The target was a PPM-type phosphatase domain-containing protein from Verrucomicrobiota, possibly a single domain of it.

Target sequence: MQARESSPSIAALKWLADTHPGRYRTRNEDAFVLMCFDTRELCYLGKQGHMASEGKHFLFAVSDGIGGGKGGGYASQSALRSLSSLISQTFHRAASSHEIPYEVLLRRFVEHMHQRLLGLSRSYEECHRMGATLTLGWIHHEQLRFAHLGDSRLFHLRGPEQCRQLSEDHTVAAQKVRQGILTPQQAKRDAASHVLTRSLGAGARPDEPQVGSLTLSPGDRLLFCTDGLTDTLSDYRIAKTLYDPPPYLEGLDPMQSLIREALDGSGRDNLTAILVDCLPGESL

Starting minibinder sequence: MKIEATSKNGLTRITIIDDDGKKTTKILDDEELHIVLYFIARKPNVESSEIYLEDGSKIIVQPR

Here is the predicted structure of the unmutated complex.
Amino acid sequence: MQARESSPSIAALKWLADTHPGRYRTRNEDAFVLMCFDTRELCYLGKQGHMASEGKHFLFAVSDGIGGGKGGGYASQSALRSLSSLISQTFHRAASSHEIPYEVLLRRFVEHMHQRLLGLSRSYEECHRMGATLTLGWIHHEQLRFAHLGDSRLFHLRGPEQCRQLSEDHTVAAQKVRQGILTPQQAKRDAASHVLTRSLGAGARPDEPQVGSLTLSPGDRLLFCTDGLTDTLSDYRIAKTLYDPPPYLEGLDPMQSLIREALDGSGRDNLTAILVDCLPGESL
Amino acid sequence: MKIEATSKNGLTRITIIDDDGKKTTKILDDEELHIVLYFIARKPNVESSEIYLEDGSKIIVQPR
């Protein structure tokens, strides 16, 4: 008797993650998280690995700390720690649901992290004015759902010529482009290119996150990164590094290659990235 | 690094065993546990560890 075949298009995820303070900073104010879960298990993933994707939920996030003094590093770590704590309390309920309200849940995650940062800002002088960016992805059943605040970025890549930014930059310069005041080229040189219009912890009410979704296919790659990477590397350079690295990068894995390219170009800011590869069947 | 843990009455006794075999034991509530696990997962050379909670759920640090 012949069993009925079922072939999901993505059989596994492979990930690489890393963070580096840069060449000049003594503190790293970036944070990241990698988690997966099903109805009964919650996994804290390491910085590299691979795993069969069927029946699993994956969460990946990067956060760049904002604020004067020492508050920035505390902000990004506190935000992602609070997300991890919330997920630990709710994952089995979410995974057991027949129909998951992903957008509603993503907005609640953002609000939870925002309220945590507000609470710290009110309680501790050293946390005054602290905030953080957020770029968060949730992958389940070949669907990416994401929530984004700030100027960290999420890229979707399908090859050396197919690198696109899914996240919208929440900066004053980017807002001026959307309003027709600046061209994209003018915005790159604008004095407000790094001034955020949305972030975690900035005001009494949470800023509205960008929420979106994308159907993933085998061979797709996702790159979550903070602006320490993208201030130096264009979309073209990112794709080039991942798909056709120059010879002096030989022997490095893709994450090592990205970090090295960014450090060689500038290294002025903290660098954090998570690269996720969507793998087909039979490549396990 | 290796982790051993037992949970009872909302508290988890976690033992962290470093590469030299030295043990550090802490008693953590659920929130503290997940904070500690968040940071441990960032470390190199962490052996896959399973923690069974009283509600029947399982936490895995760096699954194989």

All structures and outcomes below come from a structural model and are plausible predictions that have not been checked by experiment.

The first mutant, I35A, was favored by the calculation. In the binder's first helix, isoleucine had only grazed target R81, whereas alanine settled against it. The smaller side chain may have let the helix and the arginine fit together more closely. This mutant became the working design.

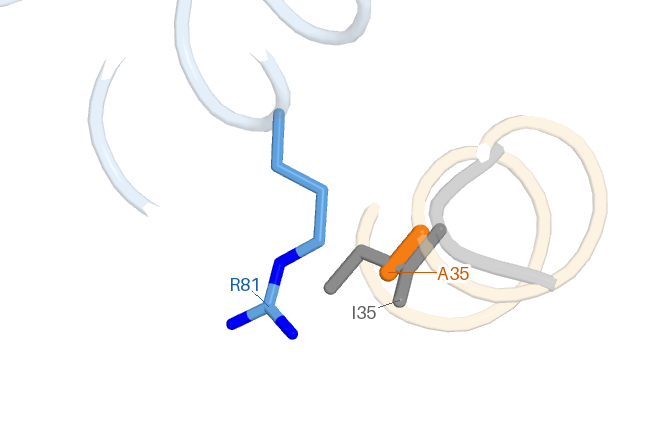
I35A beside target R81, with the old side chain in gray, the new one in orange and the target in blue. Dashes in these pictures mark polar contacts in a single prediction; a bond that most other predictions lack is treated as absent in the text.

I60V, in the binder's fifth strand, made no appreciable difference. Valine kept the backbone hydrogen bonds to target L42 and Y44 and the contact with target C43, and it also touched target E41. Both side chains are β-branched and suit a strand, which probably made them interchangeable. I60 stayed.

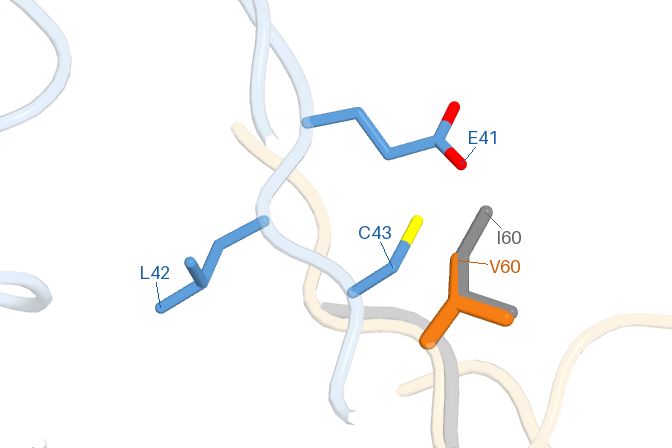
I60V with target E41, L42 and C43.

A41S came out level with the working design and was set aside. Serine rested against target Y44 from the first helix, as alanine had. Next door, binder R42 gained a hydrogen bond to the backbone of target L45, without a net benefit.

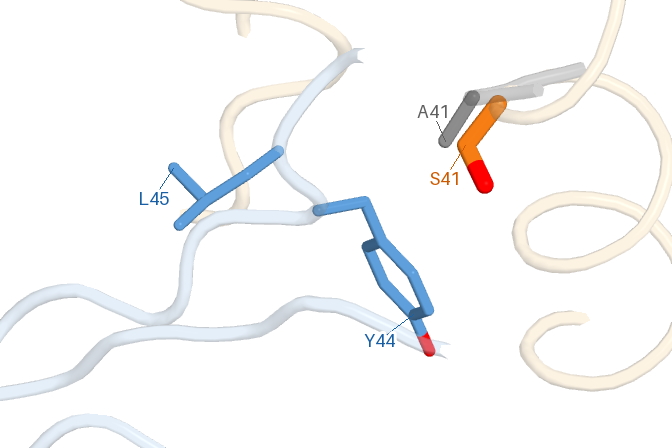
A41S near target Y44 and L45.

F39D was expected to help. The phenylalanine, also in the first helix, had made no lasting contact with the target, while aspartate formed a salt bridge with target R81. Trading an idle hydrophobic ring for a complementary charge was the likely source of the gain. D39 joined A35 in the working design.

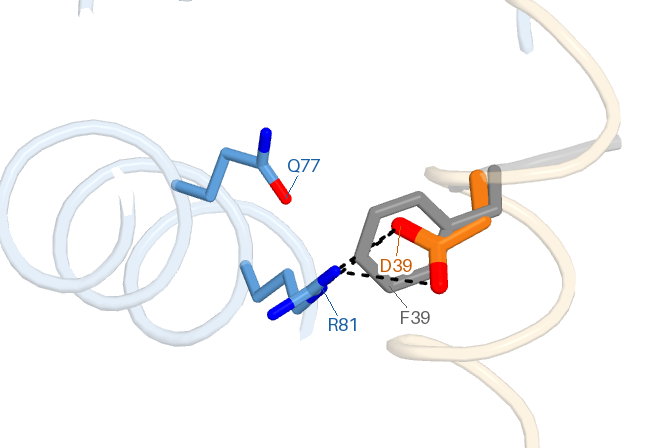
F39D with target Q77 and R81.

The calculation was indifferent to S57L. In the fifth strand, serine had brushed target R40, F91 and H92, and leucine lay more fully against R40 and H92. Extra nonpolar surface beside these polar side chains apparently offered little, and S57 was retained.

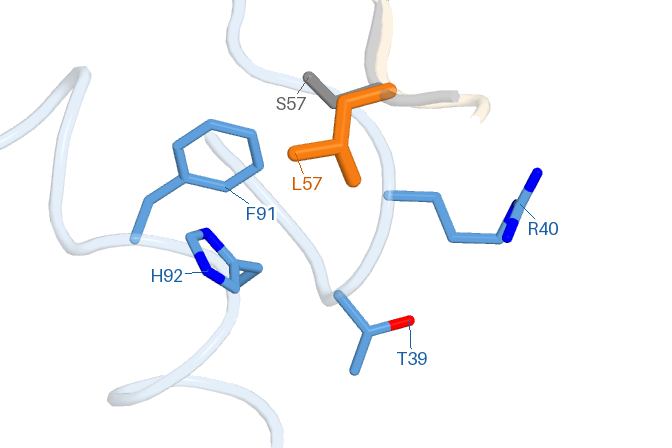
S57L among target T39, R40, F91 and H92.

I60V, tried with D39 now present, was again neutral. Valine reproduced both the backbone pairing with target L42 and Y44 and the contact with target C43, suggesting that none of these needed isoleucine's extra carbon. The edit was not kept.

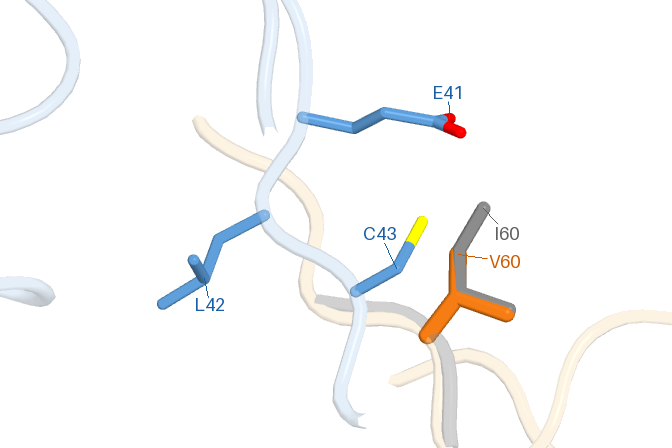
I60V alongside target E41, L42 and C43.

Y38V was strongly disfavored by the calculation. From the first helix, tyrosine had hydrogen-bonded to the backbone of target F32 while nestling against target V33, L80 and R81. Valine, short and without a hydroxyl, touched only target V33 and Y44. Binder R42 took over the bond to the F32 backbone, and binder E31 gained a salt bridge with target R116, but these did not make up the loss. The tyrosine's ability to fill a hydrophobic patch and also reach the backbone seemed to matter, and Y38 remained.

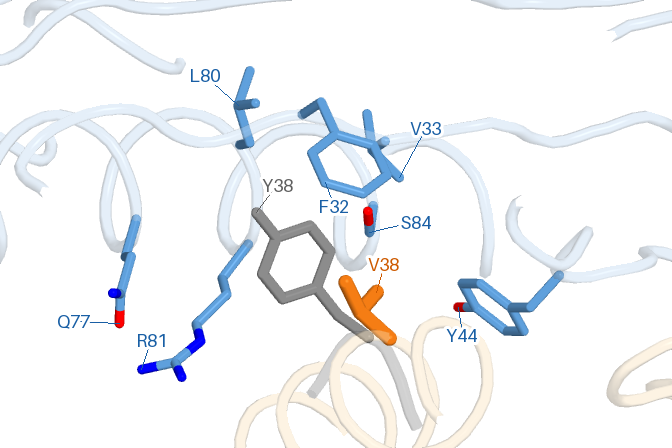
Y38V with target F32, V33, Y44, Q77, L80, R81 and S84.

The calculation favored R64N, at the binder's C-terminus. Arginine had found no stable partner, whereas asparagine hydrogen-bonded to the backbone of target K47. The adjoining loop also rearranged. Binder Q62 replaced binder P63 against target C43 and L45, and it exchanged a simple contact with target G46 for a hydrogen bond to that residue's backbone. A short, neutral amide may have suited this lysine-bearing target loop better than a long cation did. N64 was carried forward.

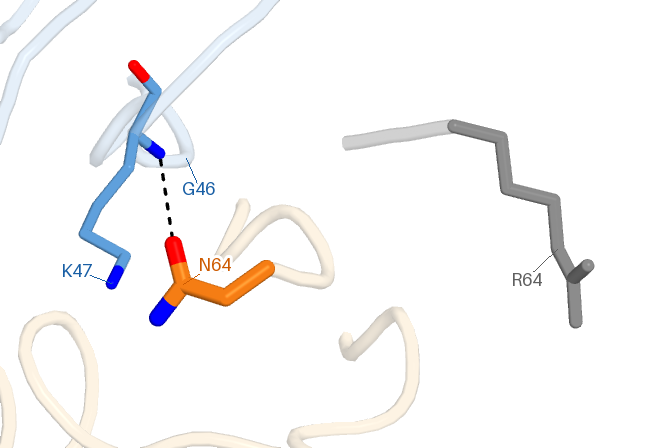
R64N near target G46 and K47, with the old binder laid onto the new pose.

On this updated working design, I60V neither helped nor hurt in the model. Valine added a contact with target E41 and preserved the one with target C43, along with the backbone bonds to target L42 and Y44. The rearranged tail had not created a preference at this position, so isoleucine stayed.

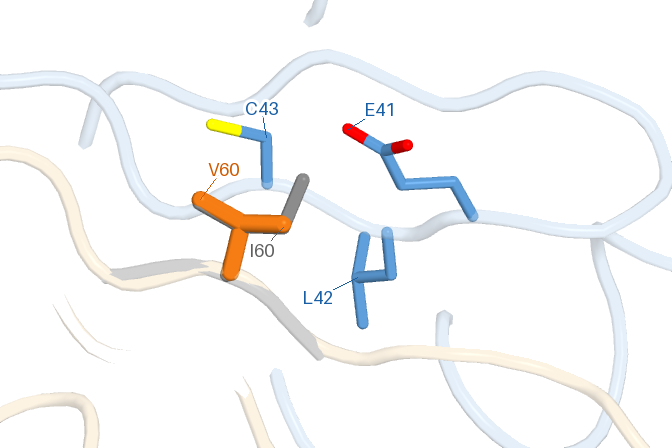
I60V shown with target E41, L42 and C43.

K58L left the prediction essentially unchanged. Leucine gave up lysine's salt bridge with target E41 but still leaned on that residue and kept the fifth strand's backbone bonds to target R40 and L42. The strand pairing thus appeared more important here than the charge. The working design kept K58.

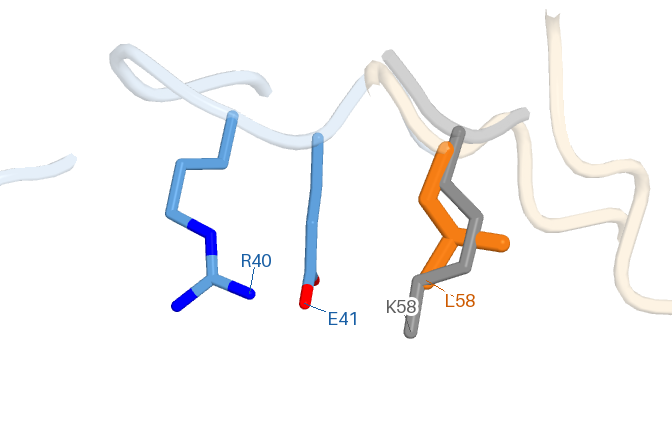
K58L beside target R40 and E41.

H34Y was expected to hurt. Histidine, in the first helix, had hydrogen-bonded to target Y44 and S88 and fitted against them and target S84 and S85. Tyrosine lost those bonds and lay against target S85, S88 and Q89. Binder Y38 also lost its bond to the target F32 backbone, although it gained contact with target S84, and both it and binder R42 bonded to target Q77. The larger ring probably could not match histidine's bonding geometry and disturbed the seating of the helix. The edit was dropped.

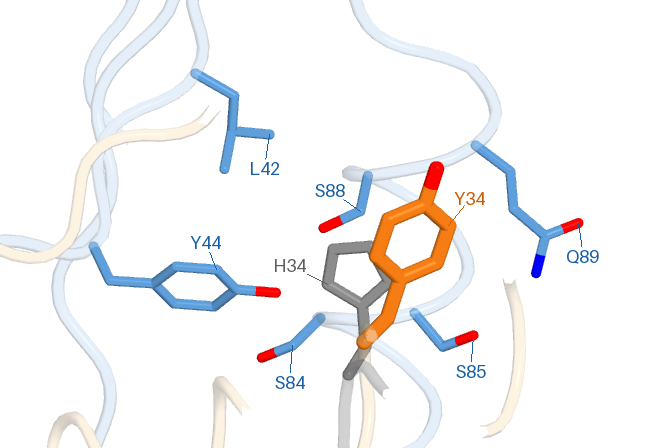
H34Y with target L42, Y44, S84, S85, S88 and Q89.

R42H was neither favored nor disfavored. The arginine, in the first helix, had only skimmed target D30, A31 and F32. Histidine sat against F32 and hydrogen-bonded to its backbone, and the backbone of binder H34 gained a bond to target Y44. The contacts did not explain why these additions brought no benefit. R42 was retained.

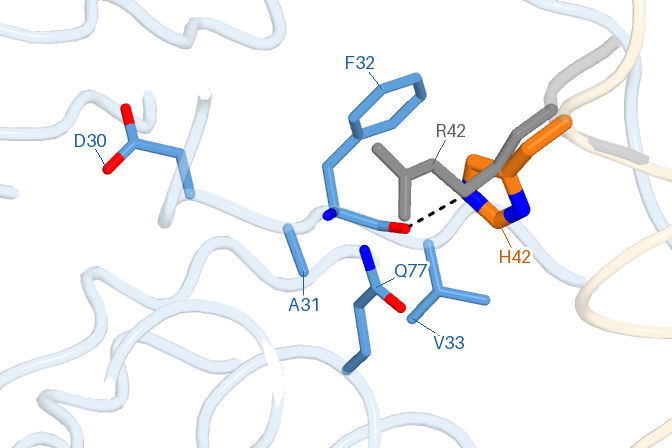
R42H near target D30, A31, F32, V33 and Q77.

Reversing a charge in the first helix with E31K had little predicted effect. Glutamate had been in marginal contact with target S85. Lysine bonded to that serine through its own backbone but brought a positive charge near target R116. These effects may have cancelled, or both may have been small. The edit was not adopted.

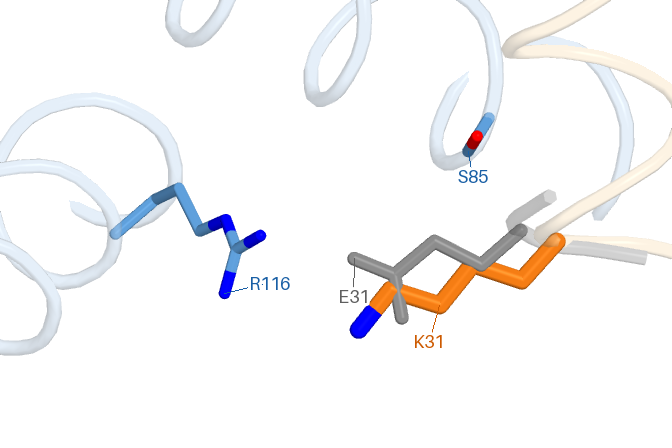
E31K with target S85 and R116.

A41S, retested on a working design that now held D39 and N64, was favored by the calculation. Serine again lay against target Y44 just as alanine did, and the new contact arose elsewhere, between binder N64 and target K47. Since the same edit had earlier been neutral, its benefit may have depended on the intervening edits, though the local contacts offered no explanation. S41 entered the working design.

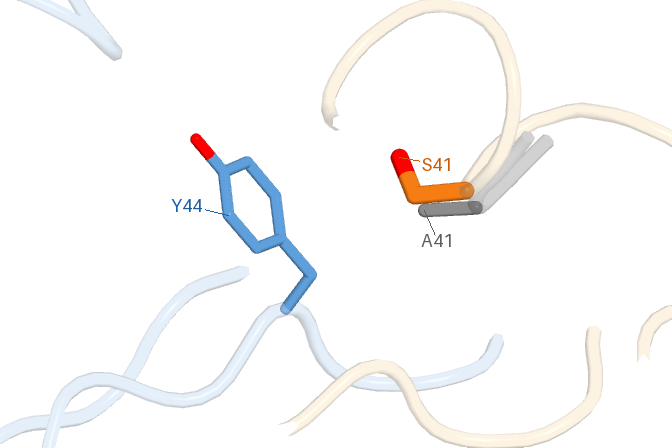
A41S beside target Y44.

The calculation disfavored Q62I, in the binder's C-terminal loop. Isoleucine kept the backbone pairing with target Y44 and the contact with target L45, but lost glutamine's contact with target C43 and its hydrogen bond to the target G46 backbone. A branched hydrocarbon has neither the reach nor the polar tip of glutamine, which plausibly accounted for the decline. Q62 stayed.

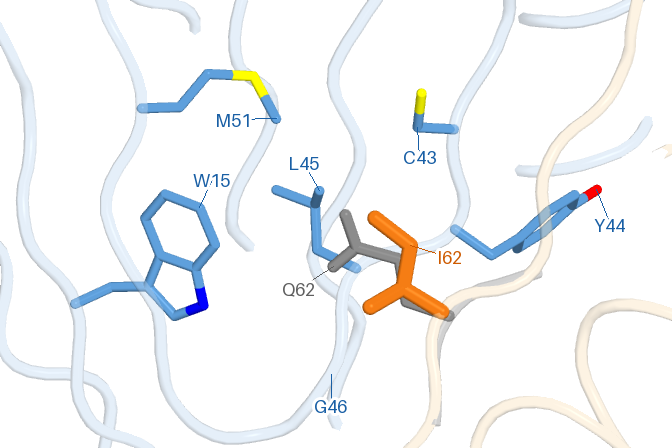
Q62I among target W15, C43, Y44, L45, G46 and M51.

E31Q was on a par with the working design and was not kept. Where glutamate had only a glancing contact with target S85, glutamine bonded to it through its backbone, as lysine had. With negative, positive and neutral side chains faring alike, charge at this helix position seemed unimportant.

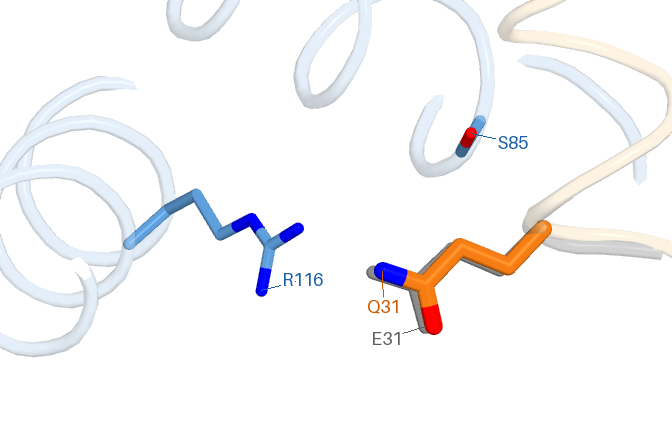
E31Q with target S85 and R116.

The best design overall was I35A/F39D/A41S/R64N. The calculation strongly favored it over the starting design, and its interface was predicted with confidence.

Final sequence: MKIEATSKNGLTRITIIDDDGKKTTKILDDEELHAVLYDISRKPNVESSEIYLEDGSKIIVQPN

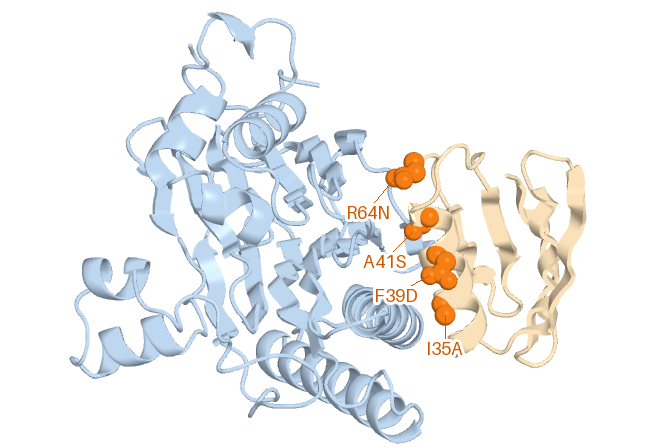
The whole final complex, with the target in pale blue, the binder in pale orange and the side chains that differ from the start as orange spheres.

Taken together, the predictions favored a binder that paired a strand with target R40, L42 and Y44 and laid a helix against target F32, Y44 and the stretch from L80 to S88. On the binder's helix, they favored tyrosine at 38, to reach the target F32 backbone while covering V33, L80 and R81, and histidine at 34, to bond with target Y44 and S88. Around target R81, they preferred a small side chain at binder position 35 and an acidic one at 39. Serine at binder position 41 was favored only in the later background.

Along the binder's strand, the backbone bonds from positions 58 and 60 survived every edit tried there, and either isoleucine or valine served at 60. In the tail, the predictions favored amides at 62 and 64 that could bond to the backbone of target G46 and K47. Extra contacts from edits at binder positions 31, 42 and 57 brought no expected gain. The edits to avoid were those that gave up a well-placed side-chain hydrogen bond: a bulkier ring at 34, a branched hydrophobic residue at 62 and, above all, a short aliphatic one at 38.